The target was a tetratricopeptide repeat family protein from a hydrothermal vent metagenome, possibly a single domain of it.

Target sequence: MMRAADGGHSAAQNNIGLSYLHGLGTEKDDKKAFEWFDKSANQGFSYAQSELGMLYYDGKGIDKDIKLAKNWWLTAAMQEDEYAQFNLASLMLEQDDIKQAYYWFNRAMQNKHPDAEAALKLLKENYVE

Starting nanobody (the binder), numbered sequentially rather than by an antibody scheme: QVQLVETGGGLVQPGGSLRLSCTASGFIFGINIATWYRQAPGKQRELVAVIIILAGKTNYTDSVRGRFTISRDNTKNMVYLQMNSLKPEDTAVYYCNVSNSDSWGQGTQVTVSS

Folding the sequences together gives this model.
């Protein structure tokens, strides 16, 4: 329930953020999505940290900030969140840090991210270390 | 649930160009890959091109490399396949797909014939 989220239950806060982000049972509201993800992420909930990283990366509900996106994705990735690991790896590849991209795509694959194997194949075919 | 719509196919002469579009409704492009496949009559569906959406990195099957370009428009949730220097062997129904899709769209027919 929404009251559990107000009481600090991080998974409930994350679900409220998703509802505002996608307009599920409410009007879409990127700023409210950001606020709820921010509450959940600051309690250590890795899925919310991953979502917060994406919002900073896209400038959705908050001004774009690649450094904060990276920091939130790293925080979630250190908790073995495969989606954050995949996104962090993708950012590293975008920034031409091929070694870190390999590292984090491998971690995402070990944690069963559905796209990690395809990403590693693409990286191996285009880059040799 | 993802809804996939492919457009832009048609009849074209050898050496011509076409631009295919893939619209993915109900899908957020941030953490996924997108692909184009094609299926010629009597053949299995084959991979043509792939893009890692966030990184913008691409790859292609050898028969289209240098002639086809996959790209994205994150603001419109669209993926494109620019096909140049078309050959009769490129004749097929072309399909897009995104990660976690269990179904295929209707595809778009590309016919290369003089």
């Amino acid at each position: 329930m929404m009251r559990a989220a107000d009481g600090g239950h991080s998974a409930a806060q994350n679900n409220i953020g998703l509802s505002y982000l996608h307009g599920l049972g409410t009007e879409k509201d990127d700023k409210k999505a950001f606020e709820w993800f921010d509450k959940s992420a600051n309690q250590g909930f890795s899925y919310a940290q991953s979502e917060l990283g994406m919002l900073y990366y896209d400038g959705k509900g908050i001004d774009k900030d690649i450094k904060l996106a990276k920091n939130w994705w790293l925080t979630a990735a250190m908790q073995e969140d495969e989606y954050a690991q995949f996104n962090l790896a993708s950012l590293m590849l975008e920034q031409d840090d091929i070694k870190q991209a390999y590292y984090w795509f491998n971690r995402a694959m070990q944690n069963k991210h559905p796209d990690a194997e395809a990403a590693l194949k693409l990286l191996k075919e285009n880059y040799v270390e | 649930q993802v809804q996939l719509v492919e457009t832009g196919g048609g009849l074209v002469q050898p050496g011509g160009s076409l631009r295919l579009s893939c619209t993915a409704s109900g899908f957020i492009f941030g953490i996924n890959i997108a692909t184009w496949y094609r299926q010629a009559p009597g053949k299995q569906r084959e991979l043509v091109a792939v893009i890692i959406i966030l990184a913008g990195k691409t790859n292609y099957t050898d028969s289209v490399r240098g002639r086809f370009t996959i790209s994205r428009d994150n603001t419109k949730n669209m993926v494109y396949l620019q096909m140049n220097s078309l050959k009769p062997e490129d004749t097929a129904v072309y399909y897009c797909n995104v990660s976690n899709s269990d179904s295929w769209g209707q595809g778009t027919q590309v016919t290369v014939s003089s």

All structures and binding effects described here were predicted from computer models, and none was measured.

With I28L in the binder's CDR1, the modelled complex seemed about as tightly bound as the starting design. Neither version settled into a reliable pose, so there were no contacts by which to judge this exchange of similar hydrophobic side chains. The starting design remained the baseline.

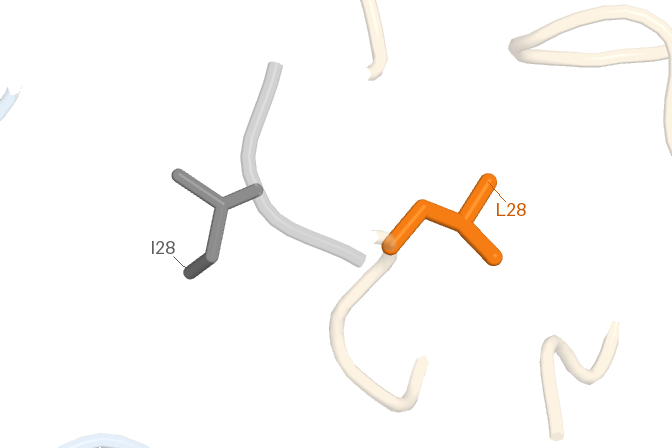
Binder mutation I28L, with the old binder laid onto the new pose, the old side chain gray and the new one orange; target residues, blue in these close-ups, are too distant to be drawn here. Only one of the repeated predictions is pictured each time, with dashes for its possible hydrogen bonds; the description keeps to bonds found in a majority of the models.

Together, N32S in CDR1 and L54F in CDR2 compromised predicted affinity for the target. One shortened a polar side chain and the other replaced an aliphatic one with an aromatic ring. The pose was uncertain before and after, leaving the loss unexplained, and neither mutation was kept.

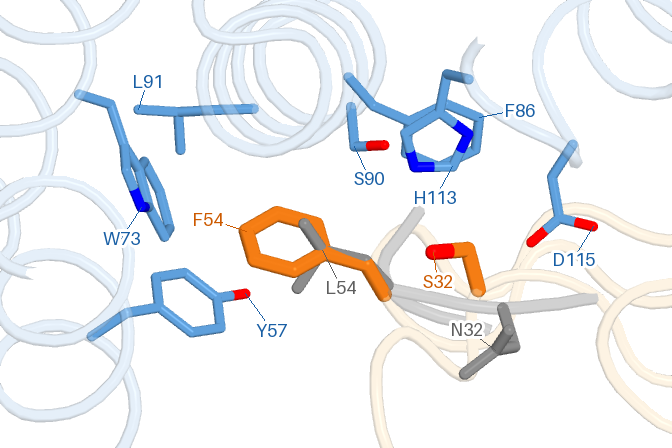
Binder mutations L54F and N32S with target residues Y57, W73, F86, S90, L91, H113 and D115.

The next variant put G30H in CDR1, and computed affinity increased relative to the baseline. The glycine design had no dependable placement, whereas H30 now sat in light contact with target E51 and M54. Histidine offers both polar nitrogens and a flat ring, which could suit an acid beside a methionine, and replacing glycine may also have stiffened the loop. G30H entered the baseline.

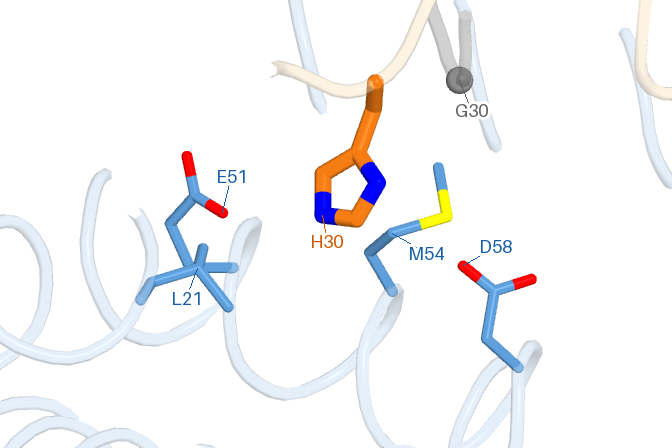
Binder mutation G30H with target residues L21, E51, M54 and D58.

For K57R in CDR2, predicted binding was much stronger than that of the baseline. The lysine had packed against target L93 and hydrogen-bonded to Y127. Arginine preserved these contacts while adding a salt bridge to target D96 and hydrogen bonds to the backbone of L93 and E94. Nearby, binder A55 came to rest against target E94, and binder N59 gained a hydrogen bond to target N126.

Both side chains are positive, so the advantage probably lay in arginine's broad guanidinium group, which can donate hydrogen bonds in several directions. That suits a spot where a helix ends and backbone oxygens lie close to an acidic loop residue. K57R was carried forward.

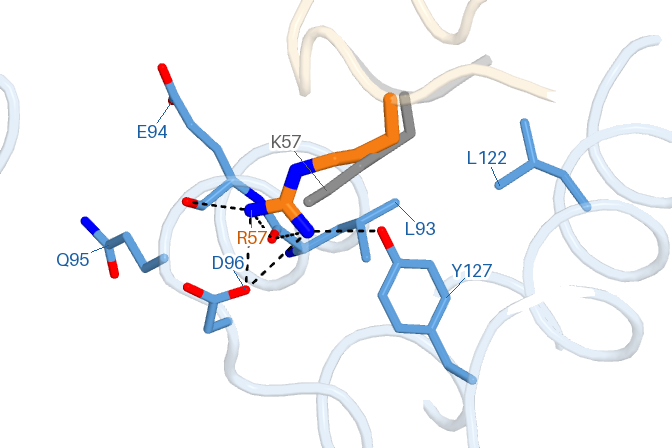
Binder mutation K57R with target residues L93, E94, Q95, D96, L122 and Y127.

The S99N variant, in CDR3, was predicted to bind about as strongly as the baseline. Serine had hydrogen-bonded to target D115, which asparagine only brushed, and binder N100 lost its hydrogen bond to the backbone of target P114. These bonds were apparently dispensable in this setting. The baseline kept S99.

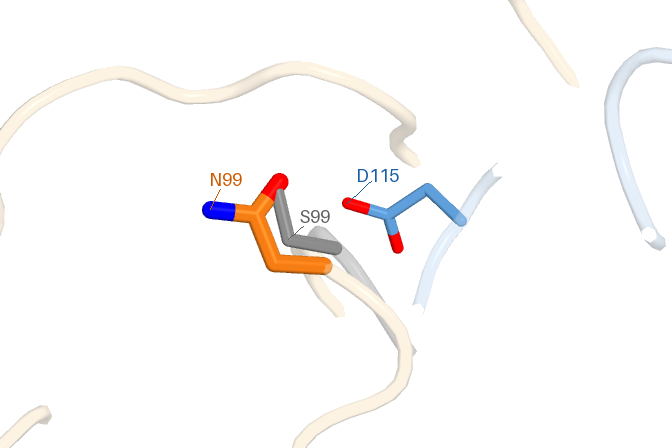
Binder mutation S99N with target residue D115.

With S99V, predicted binding weakened sharply. Valine pressed against target D115 in place of the serine's hydrogen bond. Binder V50 gained packing on target L122, but binder N59 lost its bond to target N126. Since asparagine had given up the D115 bond without harm, that loss alone was an unlikely cause. More plausibly, a branched, nonpolar group was a poor neighbor for a carboxylate that needs water or polar partners. The mutation was dropped.

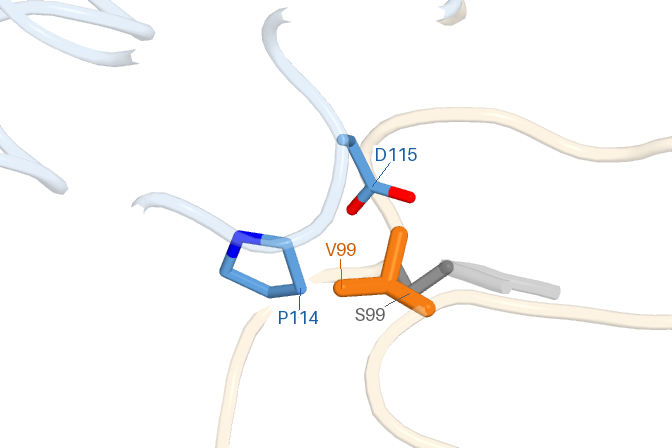
Binder mutation S99V with target residues P114 and D115.

With F29S in CDR1 and the reversion R57K, the modelled complex seemed far more loosely bound. F29 had only grazed target H22, and serine grazed H22 and E51. K57 held on to the L93 packing and the D96 salt bridge but lacked arginine's hydrogen bonds to Y127 and the backbone of L93 and E94. Binder T58 gained a backbone hydrogen bond to target N126, while N59 lost its bond to that residue and binder I33 lost its packing on target A119.

The result agreed with the earlier preference for arginine and suggested that a salt bridge was not enough, although F29S may have shared in the loss. Neither change was retained.

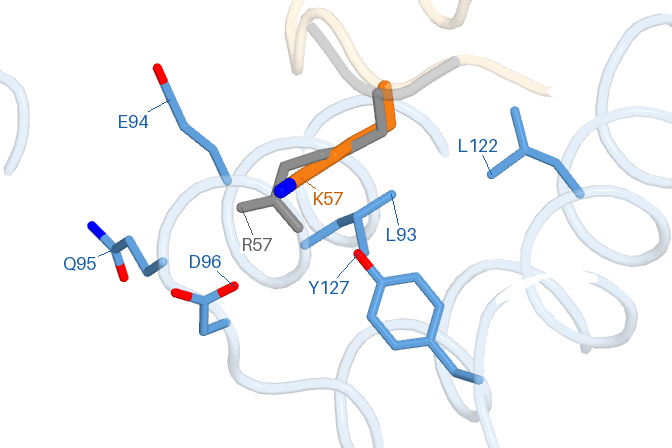
Binder mutation R57K with target residues L93, E94, Q95, D96, L122 and Y127.

The I33N mutation in CDR1 severely compromised predicted affinity. Isoleucine had packed against target F86, D115, A118 and A119, a mostly nonpolar patch, and with asparagine the binder no longer had a reliable pose. An amide placed there would probably shed water without finding enough hydrogen-bond partners. I33 stayed.

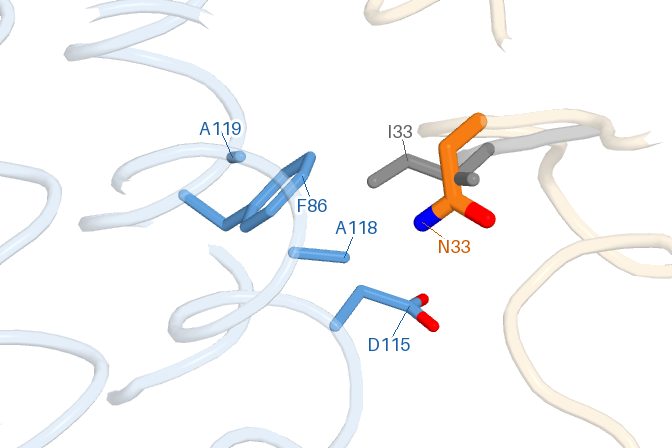
Binder mutation I33N, laid onto the earlier design's pose, with target residues F86, D115, A118 and A119.

Another variant placed I33K on the binder, and computed affinity fell far below the baseline. Again the isoleucine's packing gave way to an uncertain pose. Lysine could in principle pair with target D115, but the result suggested that the neighboring phenylalanine and alanines mattered more, favoring a compact hydrophobic group over a long charged one. It too was discarded.

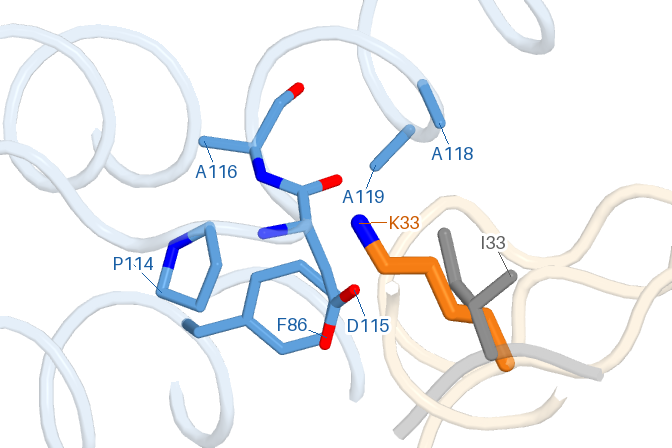
Binder mutation I33K, laid onto the earlier design's pose, with target residues F86, P114, D115, A116, A118 and A119.

For the CDR1 pair F29H and I33V, predicted binding was stronger than that of the baseline. Where phenylalanine had merely skimmed target H22, H29 packed against target E51 and hydrogen-bonded to it, something a phenyl ring cannot do. The smaller V33 stayed aliphatic but packed only on target D115, giving up F86, A118 and A119. The new polar contact was a plausible source of the gain, but neither mutation was tested alone. Both joined the baseline.

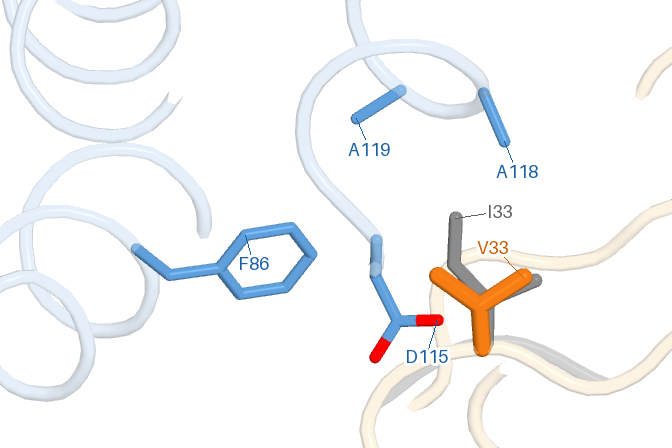
Binder mutation I33V with target residues F86, D115, A118 and A119.

The T58I variant, in CDR2, was predicted to bind much less strongly. Threonine had lightly touched target L122 and N126, and isoleucine touched only L122. The larger changes lay elsewhere: binder N32 lost packing on target H113 and D115, and binder I52 on target F105, while binder V33 and R57 gained packing on target F86 and L122, respectively. The local contacts did little to explain so large a drop, though the bulkier side chain may have shifted how the binder sat. T58 was retained.

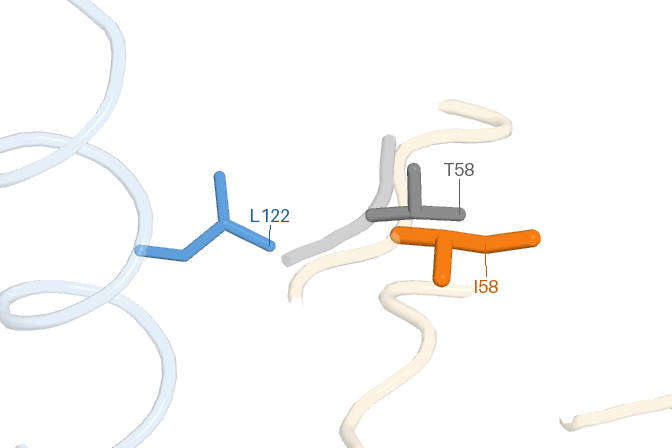
Binder mutation T58I with target residue L122.

With V33L in CDR1 and S99N in CDR3, predicted binding improved. Leucine kept valine's packing on target D115 and also reached A118. By this stage S99 only brushed target D115, and N99 made similarly faint contact with P114 and D115. Binder N32 exchanged its packing on target H113 and D115 for a hydrogen bond to D115.

S99N had been neutral on an earlier baseline, which hinted that leucine's longer hydrophobic reach helped, but the two were not separated in this background. Both were carried forward.

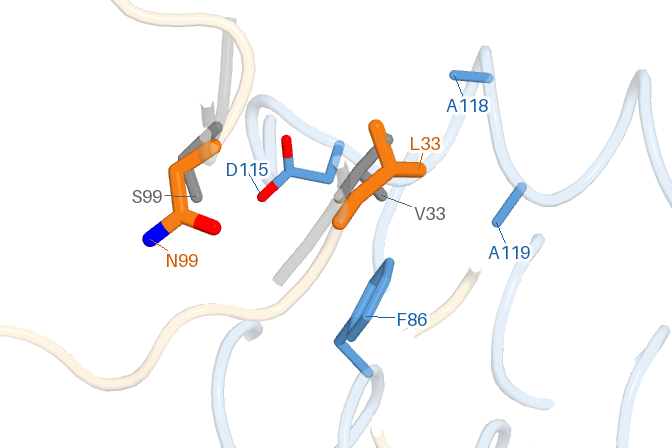
Binder mutations V33L and S99N with target residues F86, D115, A118 and A119.

With I28A in CDR1, the modelled complex seemed about as tightly bound as the baseline. I28 had packed against target H22 and hydrogen-bonded to it through the binder's backbone, whereas alanine made no lasting contact with the target. The H22 contact therefore appeared to contribute little. The baseline kept I28.

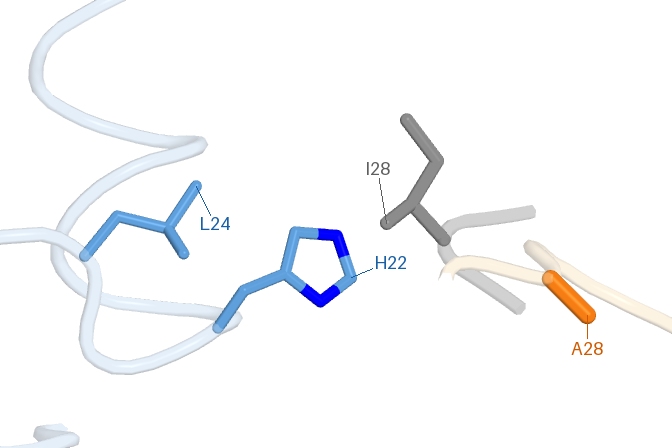
Binder mutation I28A with target residues H22 and L24.

Combining A55Y and T58D in CDR2 greatly compromised predicted affinity. A55 had packed against target L93 and E94, and T58 had lain lightly against target L122 and N126. The variant had no trustworthy pose. Tyrosine may have been too large for the alanine's place, or aspartate may have disturbed the loop or been repelled by acidic target residues, but the effects could not be separated. Both were dropped.

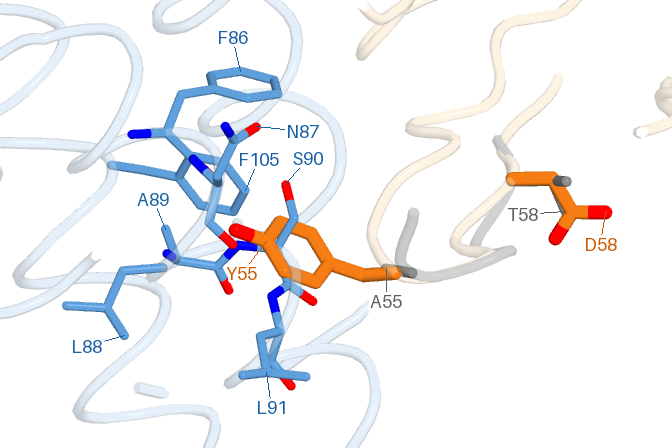
Binder mutations A55Y and T58D, laid onto the earlier design's pose, with target residues F86, N87, L88, A89, S90, L91 and F105.

With R57V on the binder, computed affinity decreased steeply relative to the baseline. Valine packed on target L93 and L122 but could not replace arginine's salt bridge to D96 or its hydrogen bonds to Y127 and the backbone of L93 and E94. Binder V50 gained packing on target L122, while binder N59 lost both its packing there and its bond to target N126. Extra hydrophobic contact apparently could not make up for the polar network, and R57 stayed.

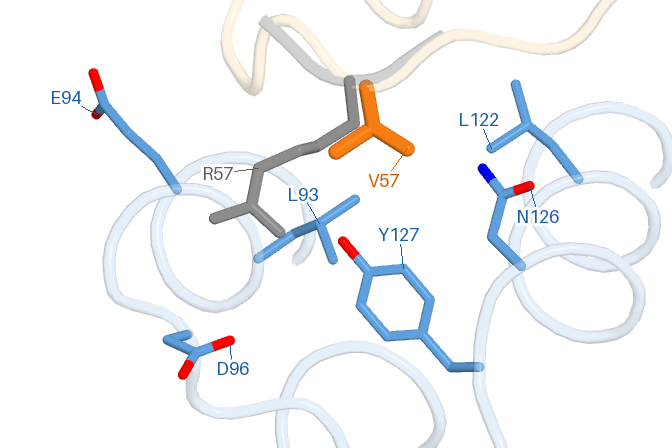
Binder mutation R57V with target residues L93, E94, D96, L122, N126 and Y127.

The best design overall carried F29H, G30H, I33L, K57R and S99N. It had a confidently modelled interface and was predicted to bind far more strongly than the starting nanobody.

Final sequence: QVQLVETGGGLVQPGGSLRLSCTASGFIHHINLATWYRQAPGKQRELVAVIIILAGRTNYTDSVRGRFTISRDNTKNMVYLQMNSLKPEDTAVYYCNVNNSDSWGQGTQVTVSS

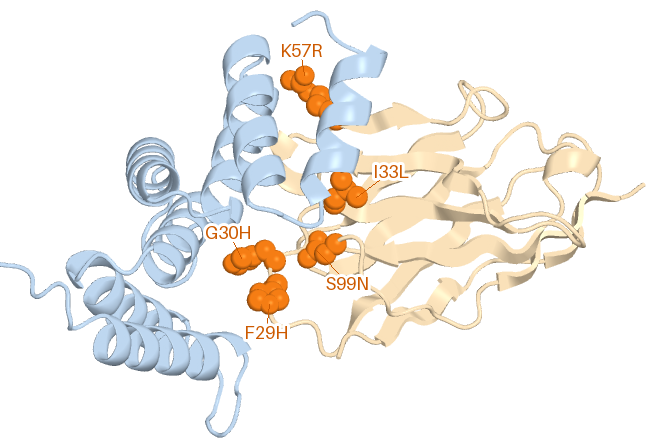
The whole final complex, with the target pale blue, the binder pale orange and the side chains that differ from the start shown as orange spheres.

The predictions most clearly favored arginine at binder position 57, where it reached target D96, Y127 and the backbone of L93 and E94, and an aliphatic residue at position 33, facing the patch around target D115 and A118. They also favored histidine at 30, which in the final model hydrogen-bonded to target E51 and packed on M54. H29 arrived in a favorable pair, but its own E51 bond was not among the final contacts.

CDR2 supplied much of the modelled packing, with binder I52 on target F105, A119 and L122, binder L54 on target Y57, W73, S90 and L91, and binder A55 on target L93 and E94. Asparagines added polar contacts: binder N59 to target E125 and N126, and binder N32 and N100 around target P114 and D115. None of these residues was varied alone, so their individual importance remained an inference.

The models tolerated alanine at binder position 28 and either serine or asparagine at 99. They disfavored lysine or valine at 57, asparagine or lysine at 33, valine at 99 and isoleucine at 58, as well as the pairs N32S with L54F and A55Y with T58D. Overall, they favored aliphatic side chains against the target's nonpolar helical surface and hydrogen-bond donors facing its acidic residues and exposed backbone.